Designing a minibinder against a DUF1508 domain-containing protein

The target is a DUF1508 domain-containing protein from Micrococcales.

Target sequence: MSTGARFQFVRIDPSDPVRMSSWIHHISRLTGIPADPAATPTHAVHLWHLVAGNHRVLARSASAFATVDEGWADVEAALEARDRLVARMARLESSRGYGWVLYDGSRAMMTSARWYTMERDRRESLRSTREALDVLAAAPRGGEELVADGGARA

Starting binder sequence: MSREDAEILYYIYKMLKILEDEVGPNEEKIRKLYEEARKVNPEKADTVIRDLKEEYGVDWLEQ

Here is the predicted structure of the unmutated complex.
């Protein structure tokens, strides 16, 4: 019963540097790649979330996109790659945070949306993410599109 | 970047350092930083706290 899962787009404007910095920091800590202040976007960006049926965010895109259409192309790439995605575990050593990143080769595709306090919760979130990807990859796409921000598909 | 945004980011980075690098409990430290951030801009401070609750799974932060 994971048919409630969906992709949701989030727009971050450069007039909101607080949210922009928070997202950049999240990705940097999960991937271990230091943020580059010079690479901070000066234009609005779009990123996608994978949201469970209970509205919790399971995963966030590891990239941000200049347009929603580019974001949807990234979603399609993630769905196409789903069976070859390799998980790398991330850890906050001092505070006991547990996270994950799914890679297609050397490219980070998505990250856990949070730092879990228990390793088993990280494991369950990754399992739920992989299941949601399988379900969404099988969903019909002909005359209908996957629902963006604020919507749910039945 | 506005002076307000810079002050909020200062408090956010201090909260992030605590949440990521210190062994808990750290509720009182975070609450004090949140109160200072609210003096600067209540709406943005409340958004920060909501995001931190979601990202760090910490239910003790105010809703």
């Amino acid at each position: 019963m994971s048919t409630g899962a969906r992709f949701q787009f989030v727009r971050i404007d450069p007039s909101d540097p607080v949210r922009m910095s928070s997202w950049i920091h999240h990705i940097s800590r999960l991937t271990g790649i230091p943020a580059d202040p010079a690479a901070t976007p000066t234009h609005a960006v779009h990123l996608w979330h994978l949201v469970a049926g209970n509205h919790r965010v399971l995963a966030r895109s590891a990239s941000a996109f200049a347009t929603v259409d580019e974001g949807w192309a990234d979603v399609e790439a993630a769905l196409e790659a789903r069976d070859r995605l390799v998980a790398r575990m991330a850890r906050l050593e001092s505070s006991r945070g547990y996270g994950w990143v799914l890679y297609d080769g050397s490219r980070a595709m998505m990250t856990s949306a949070r730092w879990y306090t228990m390793e088993r919760d990280r494991r369950e979130s990754l399992r739920s993410t992989r299941e949601a990807l399988d379900v969404l990859a099988a969903a019909p796409r002909g005359g209908e599109e996957l629902v963006a921000d604020g919507g749910a598909r039945a | 970047m506005s002076r307000e945004d810079a002050e909020i980011l200062y408090y956010i980075y201090k909260m992030l350092k605590i949440l990521e690098d210190e062994v808990g409990p750290n509720e009182e430290k975070i609450r004090k930083l949140y109160e200072e951030a609210r003096k600067v801009n209540p709406e943005k401070a409340d958004t920060v706290i909501r995001d931190l609750k979601e990202e760090y799974g910490v239910d003790w932060l105010e809703q």

Every structure and change in binding described here is a computational prediction, not a measurement.

What is the verdict on leucine in place of the binder's Val23, together with aspartate in place of Tyr56? Strongly detrimental to predicted binding. In the starting design, Tyr56 rests against the target's Trp115, while Val23 only grazes the target's Ser94. The candidate has no reliable pose. Trading an aromatic ring for a small charged group is the likelier cause, though the substitutions are not separated.

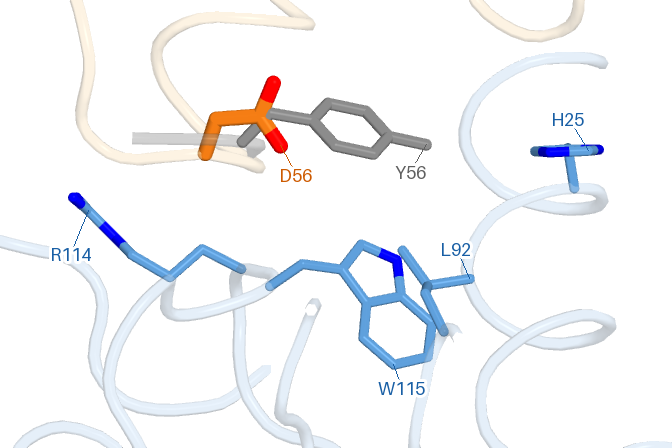
Aspartate in place of Tyr56, overlaid on the earlier pose near the target's His25, Leu92 and Trp115, with the old side chain gray, the new one orange and target residues blue. Throughout, dashed lines are the polar contacts of just the one model drawn; the text goes by what most predictions agree on, which may be fewer bonds.

Does arginine in place of the binder's Glu54 improve, impair or maintain binding? It likely impairs it. The glutamate lies at the fringe of the target's Val57 and Arg114, and the candidate cannot be placed with confidence. A positive charge may be unwelcome among the target's nearby arginines.

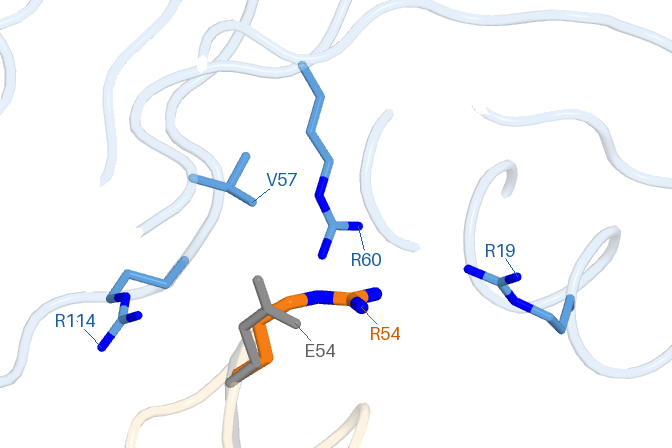
Arginine in place of Glu54, overlaid on the earlier pose near the target's Arg19, Val57, Arg60 and Arg114.

With phenylalanine in place of the binder's Ile12, does binding drop? No, it is predicted to climb sharply. The isoleucine, in the first helix, packs against the target's Val18, whereas the ring lies against the target's Ser21 and Ser22. The binder's Glu55 also gains packing with the target's Trp115. Small serines plausibly leave room for a broad, flat side chain. This candidate becomes the working design.

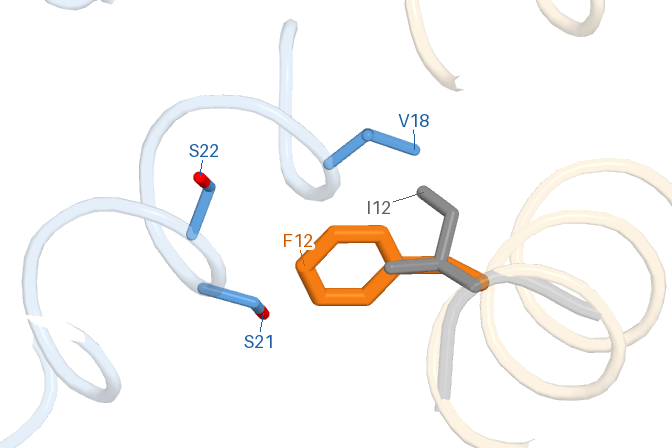
Phenylalanine in place of Ile12, with the target's Val18, Ser21 and Ser22.

With methionine in place of the binder's Ile18 and glutamate in place of Asp21, how does the candidate compare with the working design? It is predicted to bind worse. Neither residue at position 18 holds a steady target contact, and either acid at 21 only brushes the target's Ser94. The contacts do not explain the loss.

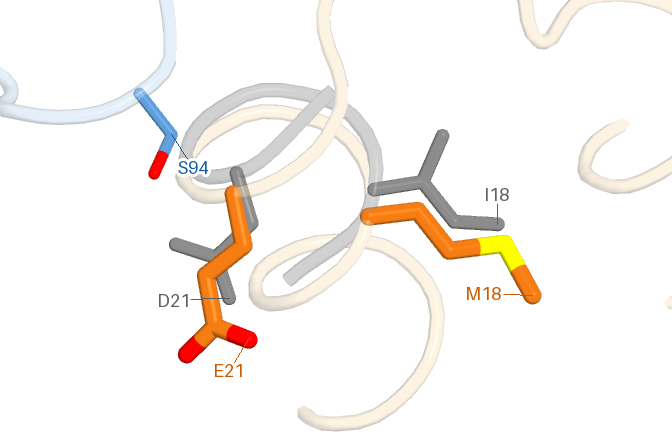
Methionine in place of Ile18 and glutamate in place of Asp21, with the target's Ser94.

What is the verdict on leucine in place of the binder's Glu20? Strongly detrimental, by prediction. The glutamate hydrogen-bonds to the target's His25, forms a salt bridge with Arg29, packs against both and Leu92, and makes a backbone hydrogen bond with Ser95. With leucine, no dependable pose emerges. Leucine can pack, but its side chain offers neither charge nor hydrogen bonding, which this site appears to need.

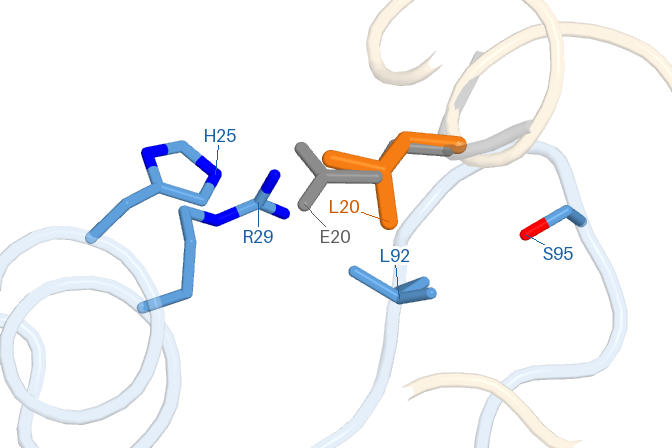
Leucine in place of Glu20, overlaid on the earlier pose near the target's His25, Arg29, Leu92 and Ser95.

Does valine in place of the binder's Ile8 improve, impair or maintain binding? It likely impairs it. Isoleucine packs against the target's Val18, which the shorter valine scarcely reaches. The binder's Thr47 gains contact with the target's Arg19, but apparently this does not make up for the weaker hydrophobic packing.

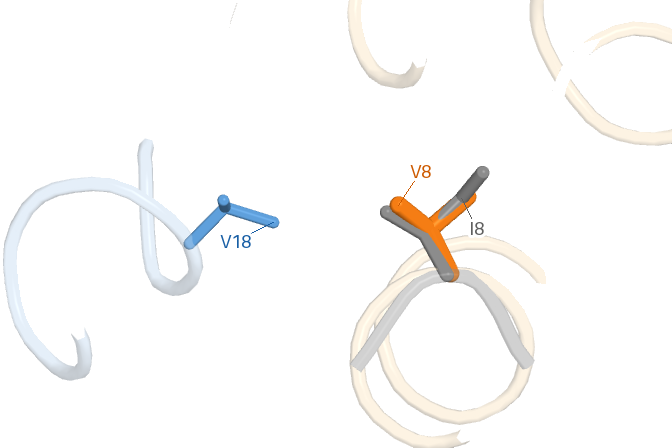
Valine in place of Ile8, with the target's Val18.

With arginine in place of the binder's Glu22, does binding drop? Yes, the prediction falls steeply. The glutamate, in a loop, only skims the target's Ser94 and Ser95. Arginine packs against Ser94, but the binder's Glu20 loses its backbone hydrogen bond with Ser95. The new contact may come at the cost of disturbing a more valuable neighbor.

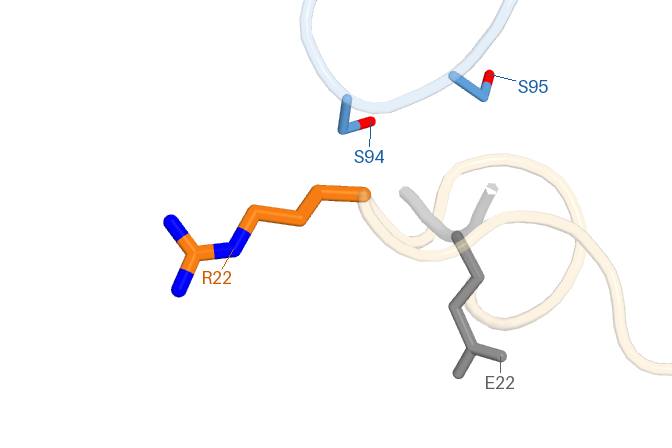
Arginine in place of Glu22, with the target's Ser94 and Ser95.

With valine in place of the binder's Leu9 and asparagine in place of Tyr13, how does the candidate compare with the working design? It is expected to bind far worse. Leucine covers the target's Pro17 and Val18, while valine keeps only Pro17. Asparagine hardly meets the target's Ser21, where tyrosine packs. Both smaller side chains give up contact along the first helix, so either could be responsible.

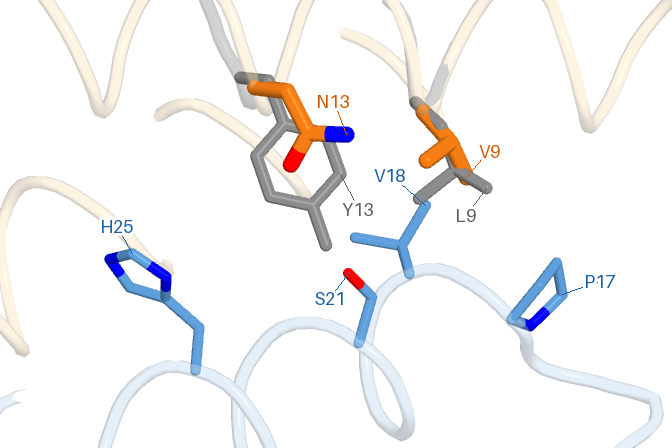
Valine in place of Leu9 and asparagine in place of Tyr13, with the target's Pro17, Val18, Ser21 and His25.

What is the verdict on alanine in place of the binder's Phe12? Strongly detrimental to modelled binding. The ring that covers the target's Ser21 and Ser22 shrinks to a methyl group, and the pose becomes uncertain. With phenylalanine also ahead of isoleucine, this suggests that the site rewards a large, flat surface.

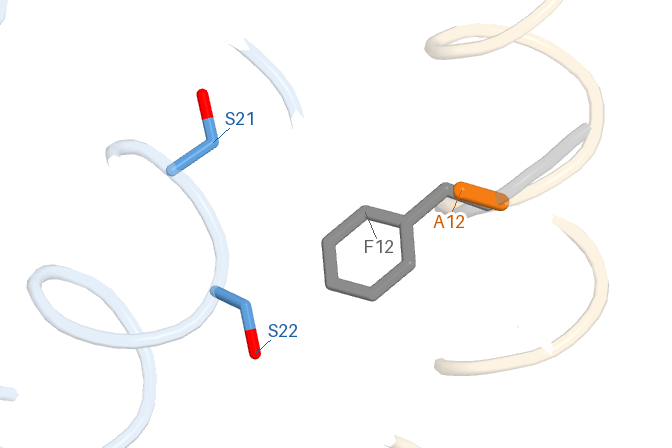
Alanine in place of Phe12, overlaid on the earlier pose near the target's Ser21 and Ser22.

Does phenylalanine in place of the binder's Tyr13, with methionine in place of Glu55, improve, impair or maintain binding? It likely maintains it. Phenylalanine packs against the target's Ser21 as tyrosine does. Methionine keeps the packing with the target's His26 and the backbone hydrogen bond with Trp115, but loses the His26 hydrogen bond, the Trp115 packing and the Arg60 salt bridge. Meanwhile, the binder's Asp51 gains a salt bridge with the target's Arg19. The hydroxyl at 13 and the charge at 55 seem dispensable, though gains may mask losses. Neither substitution is kept.

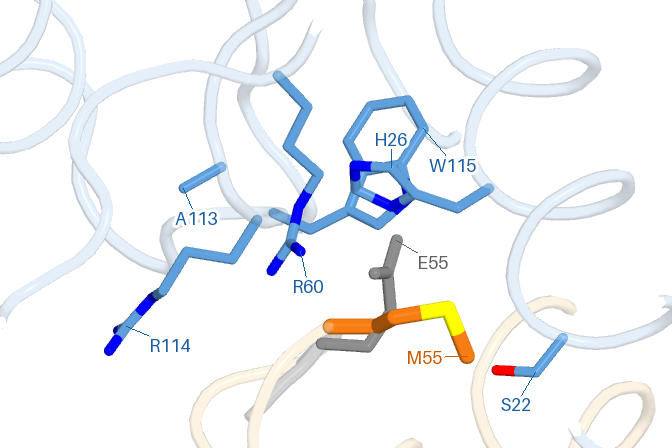
Methionine in place of Glu55, with the target's His26, Arg60 and Trp115.

With glutamate in place of the binder's Asp21 and alanine in place of Ile49, does binding drop? Yes, it is predicted to drop. Position 21 still only grazes the target's Ser94, and position 49 has no steady target contact either way. The binder's Glu55 trades its hydrogen bond with the target's His26 and packing with Trp115 for a hydrogen bond with Ser22 and packing with Arg60, while Thr47 gains contact with the target's Arg19. These shifts offer no clear explanation. Both candidates with glutamate at 21 lose ground, but neither tests it alone.

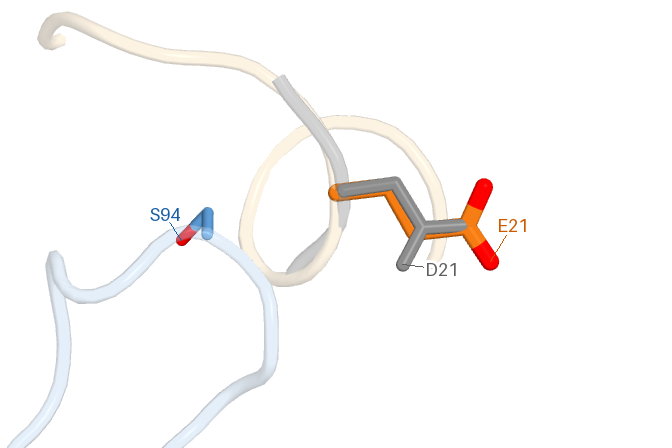
Glutamate in place of Asp21, with the target's Ser94.

With glutamine in place of the binder's Tyr56, how does the candidate compare with the working design? It is predicted to bind far worse. Tyrosine packs against the target's Leu92 and Trp115, and with glutamine no convincing pose is found. A flexible, polar amide is probably a poor match for these hydrophobic neighbors.

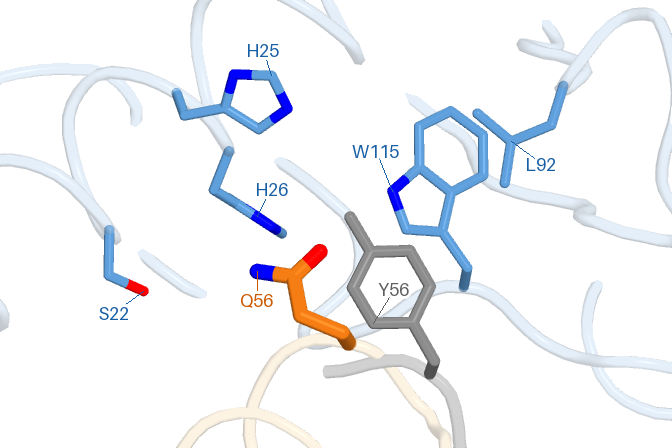
Glutamine in place of Tyr56, overlaid on the earlier pose near the target's His25, Leu92 and Trp115.

What is the verdict on threonine in place of the binder's Phe12, together with serine in place of Tyr13? Strongly detrimental, by prediction. The rings that cover the target's Ser21 and Ser22 give way to small polar groups, leaving no reliable pose. Facing serines with more hydroxyls seems no substitute for packing, although each substitution's share is unknown.

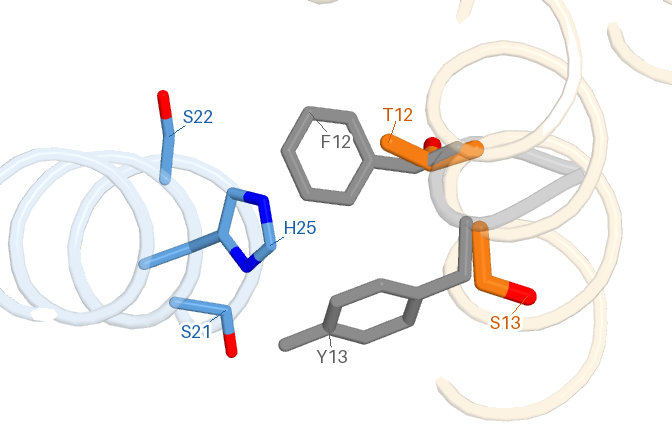
Threonine in place of Phe12 and serine in place of Tyr13, overlaid on the earlier pose near the target's Ser21, Ser22 and His25.

Does proline in place of the binder's Val23, with lysine in place of Glu35, improve, impair or maintain binding? It likely maintains it. Valine brushes the target's Ser94, and proline brushes Ser94 and Ser95. Position 35, in the second helix, has no steady target contact with either charge. Such peripheral positions appear tolerant, and the working design stays as it is.

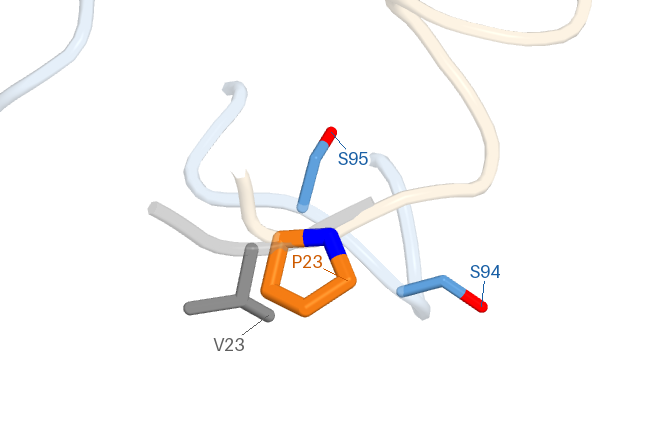
Proline in place of Val23, with the target's Ser94 and Ser95.

With isoleucine in place of the binder's Tyr13, does binding drop? Yes, predicted binding falls sharply. Tyrosine rests against the target's Ser21, whereas the candidate cannot be confidently placed. Since phenylalanine is tolerated in an earlier pairing, the position seems to need an aromatic ring more than hydrophobicity alone.

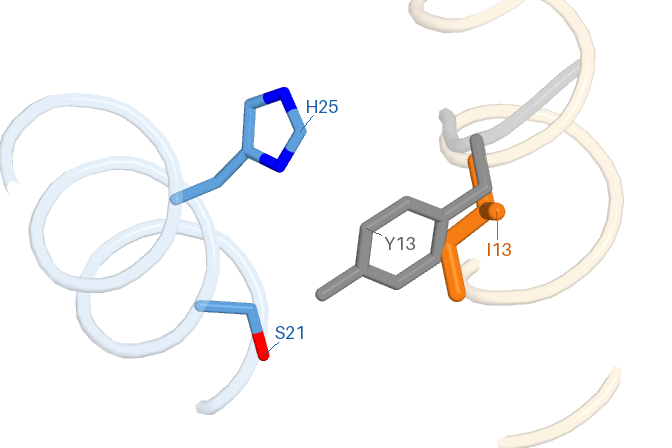
Isoleucine in place of Tyr13, overlaid on the earlier pose near the target's Ser21 and His25.

With glutamate in place of the binder's Leu19 and phenylalanine in place of Tyr56, how does the candidate compare with the working design? It is expected to bind far worse. Leu19 lies lightly against the target's Ser95 and Tyr56 packs against Leu92 and Trp115, but the candidate has no dependable pose. The new charge might unsettle the first helix, or the tyrosine hydroxyl might matter; this pairing cannot distinguish the two.

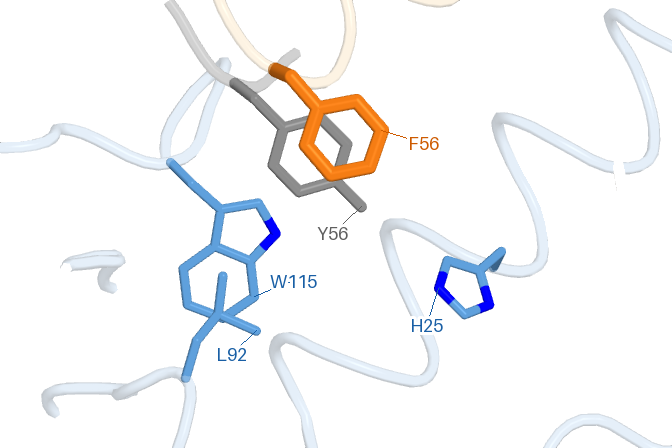
Phenylalanine in place of Tyr56, overlaid on the earlier pose near the target's His25, Leu92 and Trp115.

What is the verdict on isoleucine in place of the binder's Glu54? Detrimental to predicted binding. Glutamate only grazes the target's Arg114, while isoleucine gains a backbone hydrogen bond with it. The binder's Glu55 again shifts from the target's His26 hydrogen bond and Trp115 packing toward Ser22 and Arg60. Both arginine and isoleucine fare worse at 54, suggesting that its negative charge is useful near the target's arginines.

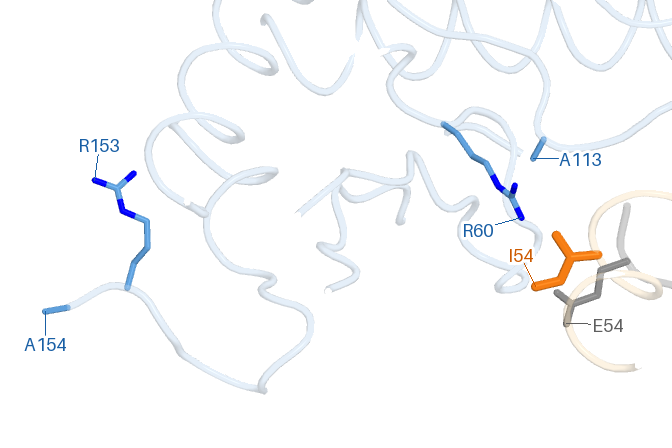
Isoleucine in place of Glu54, with the target's Arg60, Ala113, Arg153 and Ala154.

Does glutamate in place of the binder's Arg50, with valine in place of Asp51, improve, impair or maintain binding? It likely improves it greatly. Arg50 has no steady target contact, whereas glutamate forms a salt bridge with the target's Arg19. Asp51 scarcely reaches Arg19, whereas valine packs against it and the target's Ser22. The binder's Glu54 also pairs with Arg19, and Thr47 packs against the target's Val18 and Arg19. In exchange, Glu55 loses its hydrogen bond with the target's His26 and packing with Trp115, and Tyr56 leaves the target's Leu92. The third helix appears to meet both the charged tip and the nonpolar stem of Arg19, though neither substitution can be credited alone. Both enter the working design.

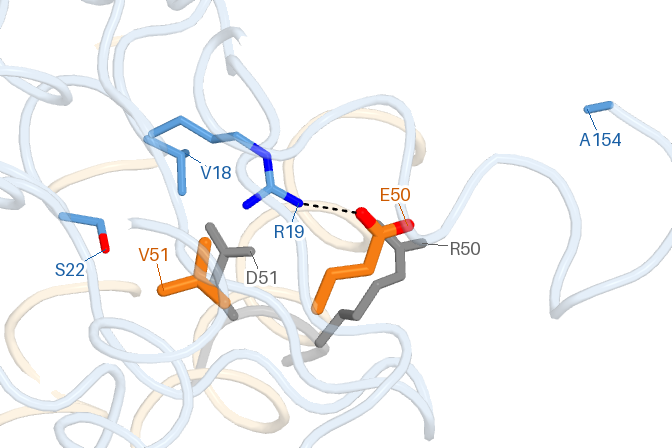
Glutamate in place of Arg50 and valine in place of Asp51, with the target's Val18, Arg19 and Ser22.

The best design overall carries Phe12, Glu50 and Val51. It is predicted to bind far better than the starting design, and its modelled interface is confident.

Final binder sequence: MSREDAEILYYFYKMLKILEDEVGPNEEKIRKLYEEARKVNPEKADTVIEVLKEEYGVDWLEQ

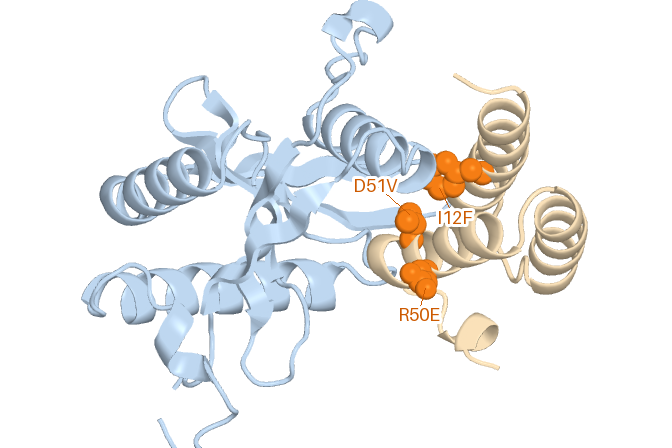
The whole final complex, with the target pale blue, the binder pale orange and the side chains that differ from the start as orange spheres.

Against this target, the predictions favor a first helix with aromatic rings at binder positions 12 and 13, near the target's Ser21 and Ser22. They favor keeping the larger aliphatic side chains Ile8 and Leu9 near the target's Pro17 and Val18, and Glu20 to engage its His25 and Arg29. In the binder's third helix, they favor acids at 50 and 54 and valine at 51 around the target's Arg19, with Tyr56 against its Trp115. Binder position 55 bonds to Trp115 through the backbone and seems more forgiving in its side chain. The predictions weigh against shrinking the packing residues, losing the rings at 12, 13 or 56, removing the acid at 20 or 54, and placing arginine at 22.